User: The target is a DUF309 domain-containing protein from Nitratifractor.

Target sequence: MPRENEDLDGALRAFCHCLSRGEFFEAHEVLEEAWHPLRRRNDPLASPVKGLINAAIAFEHLRRKRPKSRRVAAMAMEGYLKRIRREKRLDAAYELVESLRRSWEI

Starting minibinder: MTLEELLEAGNEDLINDLVQIALDAQGDDDSAVFRAVKRIAKKHGVDEDDLEDYALMVFMKGEESVKGEESAREVVLEVIND

The two are predicted to dock like this:
């Protein structure tokens, strides 16, 4: 079901809220819901939104501190980095992800 | 048996489940991976979190490398042996 702001803008706000609270698995879930329609219509934002989802997965695995966590997180972070695109709608999410990258040293 | 013991033994059924995750990477749907992990972990009686680590690595590496079943199997074996 669409959200108030074409799903994506609302999902991006929810994503940032989850990231700010350290709820990284939930962050990926809320943004993935908005990603599916973007992908289906070949929206140019599908790729960078997928990158943001991957960043959340990276932070979740760092939070878990399991033997393979750094390896999983590194692969997910590469998925984020290769999909970065200059988009004003994504600025707040990018800023928060980059702040978290500094905090988690990844 | 644990996940690591099954992988060290070369359990073909489990390896083939991971190969399917690598093949499905073209769809790049992370939710499908998490659902598959739940099903596969139950099927083999292994820890879901341990399996998720391998499944995500296979999926992410598969996004870049997989062109068919042979390359999917190569991805799985690289992940398992690293």
């Amino acid at each position: 079901m669409p959200r108030e702001n074409e799903d994506l803008d609302g999902a991006l706000r929810a994503f940032c809220h989850c990231l700010s609270r350290g709820e990284f698995f939930e962050a990926h879930e809320v943004l993935e819901e908005a990603w599916h329609p973007l992908r289906r219509r070949n929206d140019p934002l599908a790729s960078p939104v997928k990158g943001l989802i991957n960043a959340a997965i990276a932070f979740e695995h760092l939070r878990r501190k399991r033997p393979k966590s750094r390896r999983v997180a590194a692969m997910a972070m590469e998925g984020y980095l290769k999909r970065i695109r200059r988009e004003k709608r994504l600025d707040a999410a990018y800023e928060l992800v980059e702040s978290l990258r500094r905090s988690w040293e990844i | 048996m644990t996940l690591e013991e099954l992988l060290e033994a070369g359990n073909e059924d489990l390896i083939n489940d991971l190969v399917q995750i690598a093949l499905d990477a073209q769809g790049d749907d992370d939710s499908a991976v998490f659902r598959a992990v739940k099903r596969i972990a139950k099927k083999h009686g292994v820890d879901e979190d341990d399996l998720e680590d391998y499944a995500l690595m296979v999926f992410m590496k598969g996004e870049e490398s997989v062109k068919g079943e042979e390359s999917a199997r190569e991805v799985v074996l690289e992940v398992i042996n690293d």

Model: All structures here are computed, so every effect on binding is a prediction, not a measurement.

User: The first trial changes the binder's D to Y at position 29, K to F at 61, E to K at 63 and E to D at 64. D29 sits near target E32, K61 grazes target M75, E63 forms salt bridges with target K50 and R83, and E64 with target K82. Can this variant out-bind the start?

Model: No, it is predicted to fall far short, with no reliable bound arrangement. Lysine at 63 may repel the target's K50 and R83, though that mutation is not isolated. The start remains the baseline.

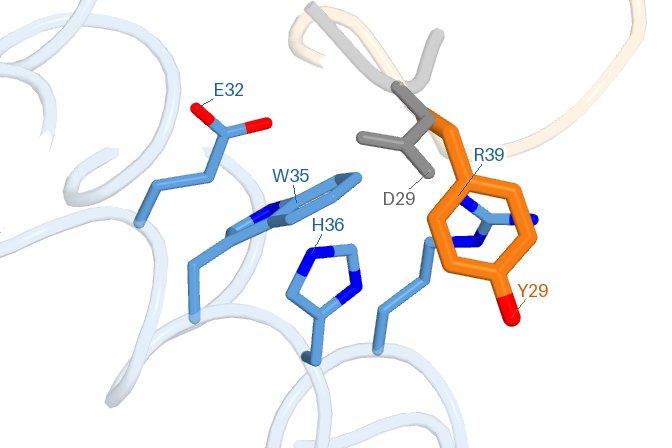
D to Y at position 29, overlaid on the earlier pose, with the old side chain gray, the new orange, and target E32, W35, H36 and R39 blue. Each close-up shows one of several predicted models, with close polar atoms joined by dashes; some don't hold up in repeat predictions, and the text doesn't count them.

User: Next come D to E at position 28, L to F at 56 and E to D at 78. The originals touch target K50, H61 and V72, and (faintly) R71, respectively. These mutations would impair recognition. True?

Model: True, predicted recognition suffers. Binder E28 leaves target K50, and F56 trades target V72 for I57. The ring may fit poorly in leucine's space.

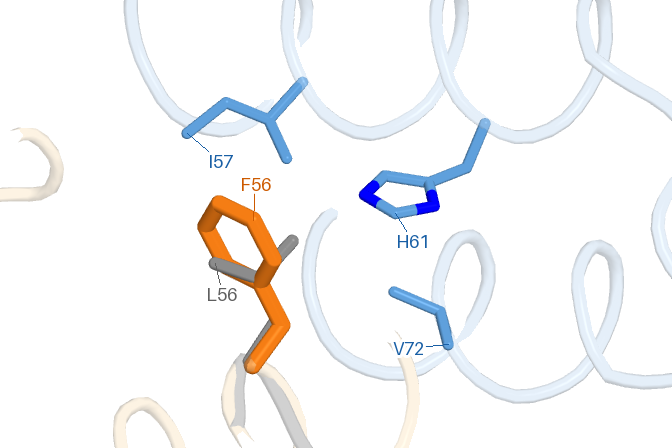
L to F at position 56, with target I57, H61 and V72.

User: What's the likely effect of F to V at position 34, in helix 3, where the ring rests against target F25 and H28?

Model: Likely a loss in predicted binding. V34 makes no lasting contact, probably because it is too short to reach those rings.

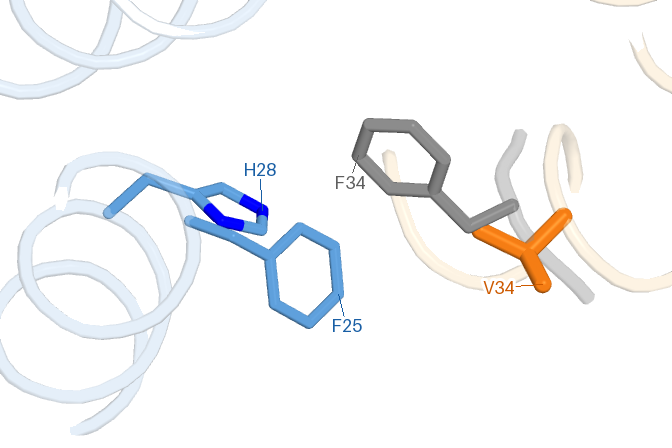
F to V at position 34, with target F25 and H28.

User: Take D to R at position 29, D to I at 50 and V to A at 79. D29 neighbors target E32, D50 pairs with target R66, and V79 has a backbone hydrogen bond to target R71. Can this beat the baseline?

Model: No, it is predicted to fare far worse, and no dependable pose emerges. Removing the salt bridge to R66 may contribute.

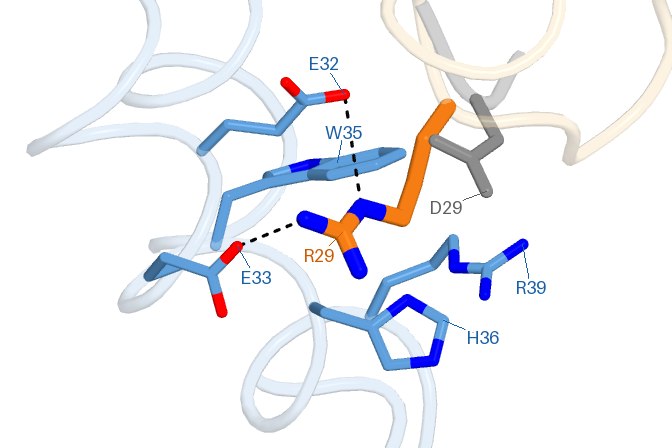
D to R at position 29, with target E32, W35 and H36.

User: Consider G to Y at position 27, S to N at 31, F to T at 34 and L to Y at 56. G27 and S31 hydrogen-bond to target R39 and E32, respectively; F34 meets target F25 and H28, and L56 target H61 and V72. Recognition would suffer. True?

Model: True, and the predicted loss is large. Those hydrogen bonds disappear, T34 loses contact, and Y56 exchanges target V72 for I57. The damage is probably shared.

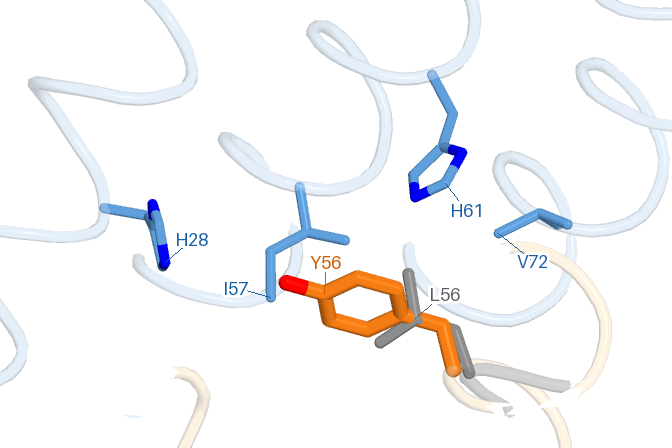
L to Y at position 56, with target I57, H61 and V72.

User: What should follow from Y to W at position 54, in helix 4, against target K68?

Model: A large loss in predicted binding. W54 still lies against K68, so the contacts do not explain it.

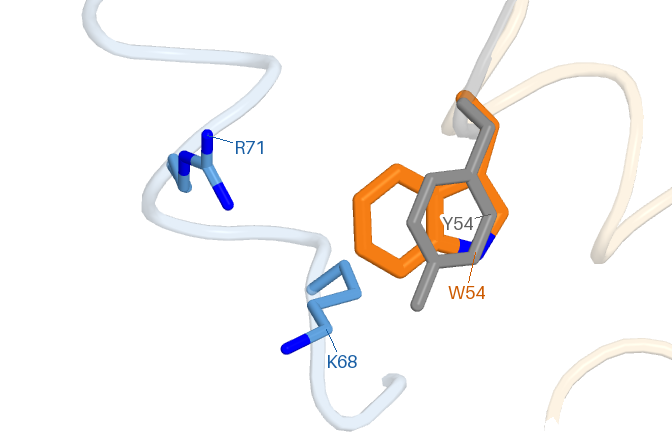
Y to W at position 54, with target K68 and R71.

User: This trial makes D to Q at position 49, M to I at 60, K to H at 61 and E to N at 63. D49 skims target R64 and R66, M60 contacts target M75 and A76, K61 brushes M75, and E63 bridges target K50 and R83. Can it out-bind the baseline?

Model: No, its predicted binding falls far short. The first three positions keep their partners, but neutral N63 loses the salt bridges, making it a plausible cause.

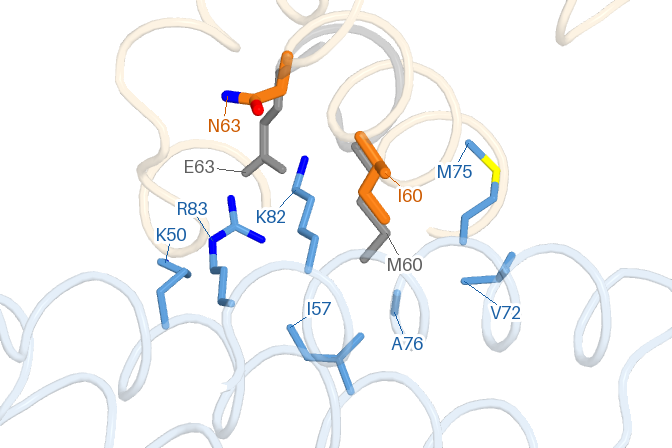
M to I at position 60 and E to N at 63, with target K50, M75, A76 and R83.

User: Now D to S at position 28, F to M at 34 and D to K at 50, which contact target K50, F25 and H28, and R66, respectively. Recognition would weaken. True?

Model: True, it is predicted to weaken. S28 leaves the target's K50, M34 keeps only F25, and the new lysine cannot pair with positive R66. Any of these could matter.

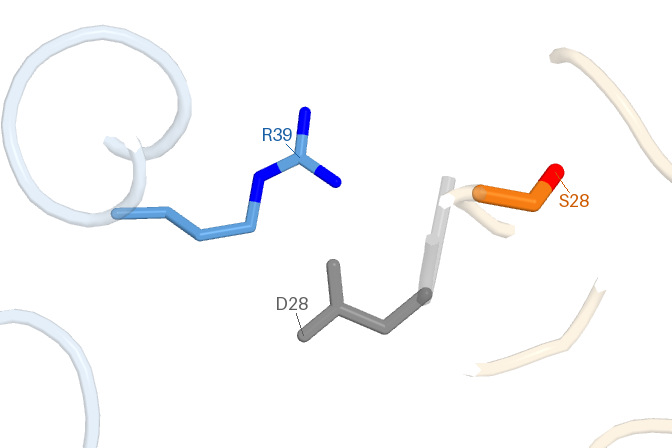
D to S at position 28 near target R39, with the old binder overlaid on the new pose.

User: What's the likely effect of D to E at position 28, D to W at 29, D to W at 49 and D to V at 53? The first three lie near target K50, E32, and R64 and R66, respectively. D53 bonds with target H61 and R66 and touches K68 and V72.

Model: A steep drop in computed binding. W49 reaches target F25, E60 and R64, but V53 retains only V72, and binder D30 loses its salt bridge to target K50. The added bulk apparently cannot replace the polar contacts.

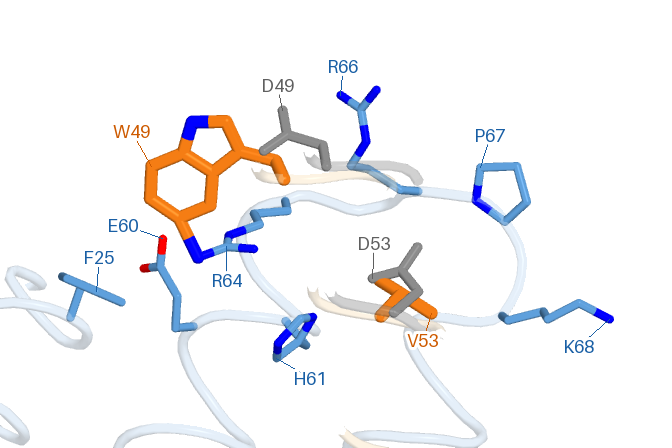
D to V at position 53 and D to W at 49, with target F25, H61, R64 and R66.

User: Can M to F at position 60, in helix 4 against target M75 and A76, beat the baseline?

Model: Yes, by a wide predicted margin. F60 keeps those partners and adds target N54 and I57, so the broad ring probably fills this largely nonpolar patch better. This becomes the baseline.

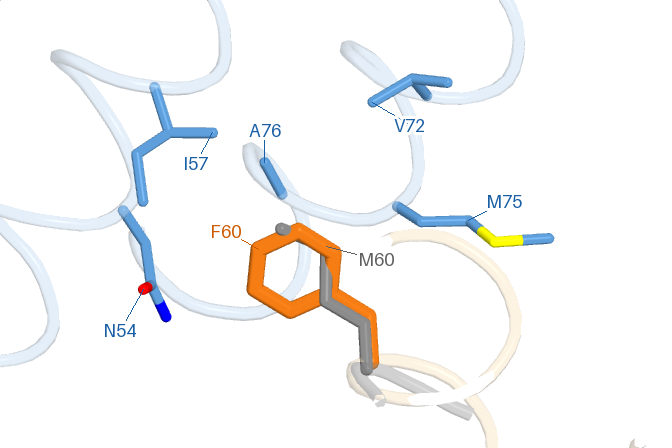
M to F at position 60, with target N54, I57, M75 and A76.

User: Next are D to P at position 30, D to E at 53 and E to R at 74. D30 bridges target K50 and touches I57, near E32. D53 contacts target H61, R66, K68 and V72, while E74 has no stable partner. Recognition would be impaired. True?

Model: Not true; predicted recognition improves, and all three mutations join the baseline. P30 rests on target K50 and I57, E53 keeps R66 and V72, and R74 stays unengaged. Removing a negative charge near target E32 may help.

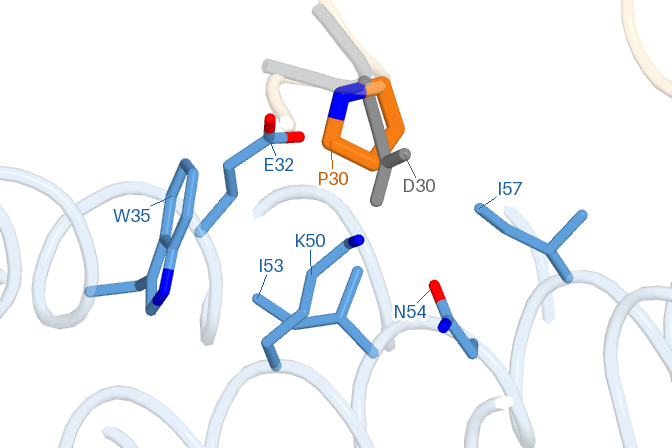
D to P at position 30, with target E32, K50 and I57.

User: What's likely from E to A at position 4, G to K at 27, E to K at 52 and L to V at 56? E4 pairs with target K68, G27 bonds to target R39, E52 to target H61 and R64, and L56 touches target H61 and V72.

Model: A large predicted loss. The salt bridges to K68 and R64 vanish, and binder P30 loses its packing, although K27 and V56 keep their partners. Making the binder more positive probably suits this basic surface poorly.

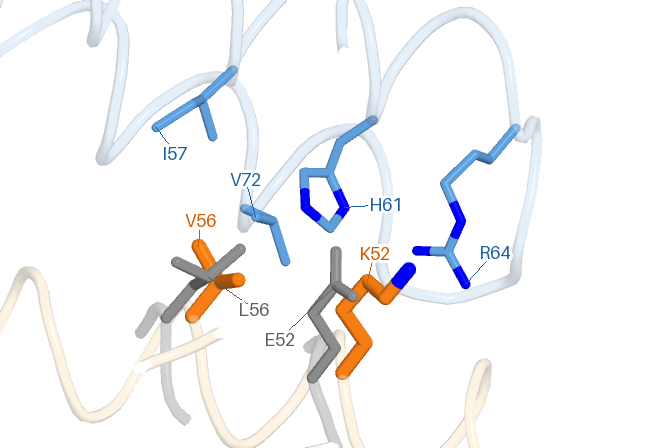
L to V at position 56 and E to K at 52, with target H61, R64 and V72.

User: Can L to I at position 56 alone, against target H61 and V72, out-bind the baseline?

Model: No, it is predicted to fall short. I56 keeps V72 but loses H61, suggesting that where the side chain branches matters.

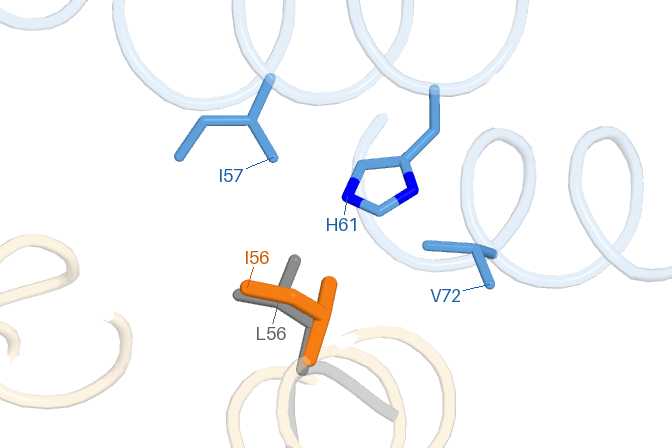
L to I at position 56, with target I57, H61 and V72.

User: Consider D to P at position 29, Y to R at 54 and F to M at 59. D29 touches target W35 near E32, Y54 meets target K68, and F59 grazes target K50. Recognition would suffer. True?

Model: Not true; predicted recognition stays about level, and the baseline stands. P29 nestles against target E32, W35 and H36, perhaps offsetting repulsion between R54 and target K68. M59 makes no lasting contact.

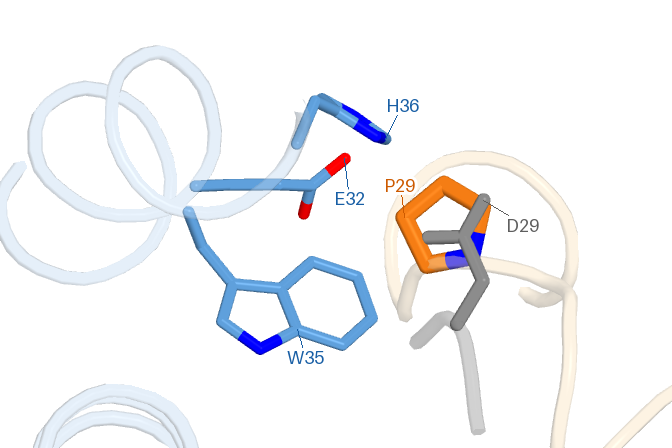
D to P at position 29, with target E32, W35 and H36.

User: What's the likely effect of D to G at position 29, F to Y at 34, D to E at 49 and E to T at 52? D29 borders target E32 and W35, and F34 target F25, H28 and I57. D49 and E52 pair with target R64, and E52 also hydrogen-bonds to target H61.

Model: A gain in predicted binding, so all four carry forward. Y34 keeps the ring's contacts and hydrogen-bonds to H61, which T52 only grazes. E49 pairs with target R66, and G29 removes an acid near E32. Each may contribute, but none is isolated.

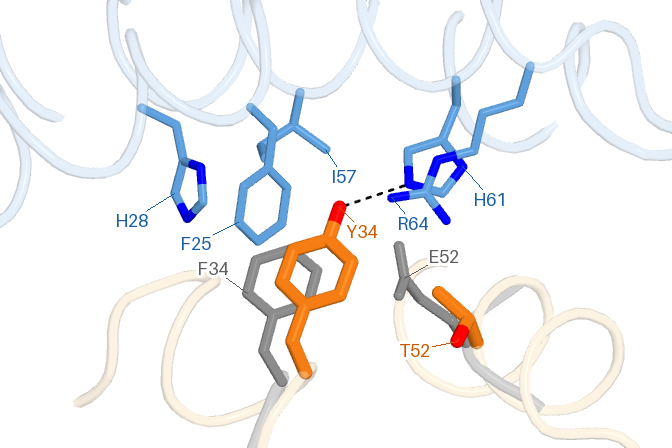
F to Y at position 34 and E to T at 52, with target F25, H28, H61 and R64.

User: Take Q to D at position 26, S to Y at 31 and E to Y at 64. Only S31 has stable contacts, hydrogen-bonding to target H28 and E32. Can this beat the baseline?

Model: No, the prediction is roughly a tie, so the baseline stays. Y64 gains target G79, K82 and R83, while Y31 reaches target F25 but keeps only the backbone bond to E32. Gains and losses may cancel.

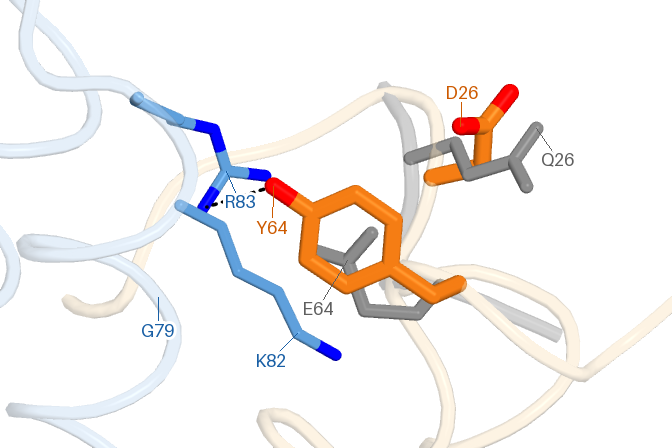
E to Y at position 64 and Q to D at 26, with target G79, K82 and R83.

User: Which design is best overall, and what does this target want?

Model: The best, predicted to bind far better than the start, carries G29, P30, Y34, E49, T52, E53, F60 and R74: MTLEELLEAGNEDLINDLVQIALDAQGDGPSAVYRAVKRIAKKHGVDEEDLTEYALMVFFKGEESVKGEESARRVVLEVIND

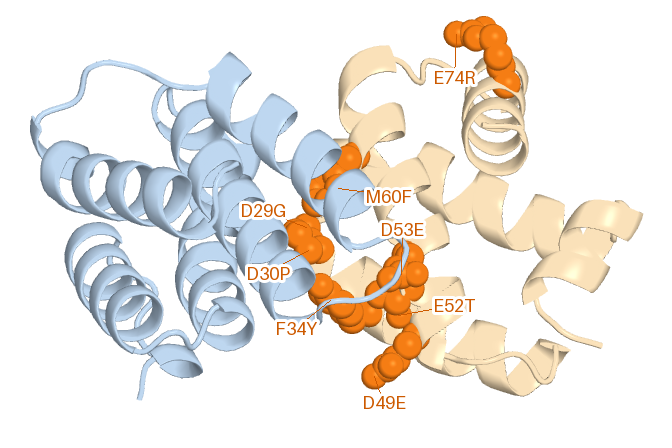
The final complex, with the target pale blue, the binder pale orange and mutated side chains as orange spheres.

The predictions favor an interface carried by binder helices 3 and 4. The clearest gain is phenylalanine at 60, against target N54, I57, M75 and A76. Single mutations also support an aromatic ring at 34, leucine at 56 and tyrosine over tryptophan at 54.

Combined mutations suggest keeping acids at binder 49, 50 and 53 for target R66, and at 63 for target K50 and R83, with compact, uncharged residues at 29 and 30 near target E32. The predictions argue against losing the ring at 34, reshaping 56, or placing positive charges opposite the target's lysines and arginines.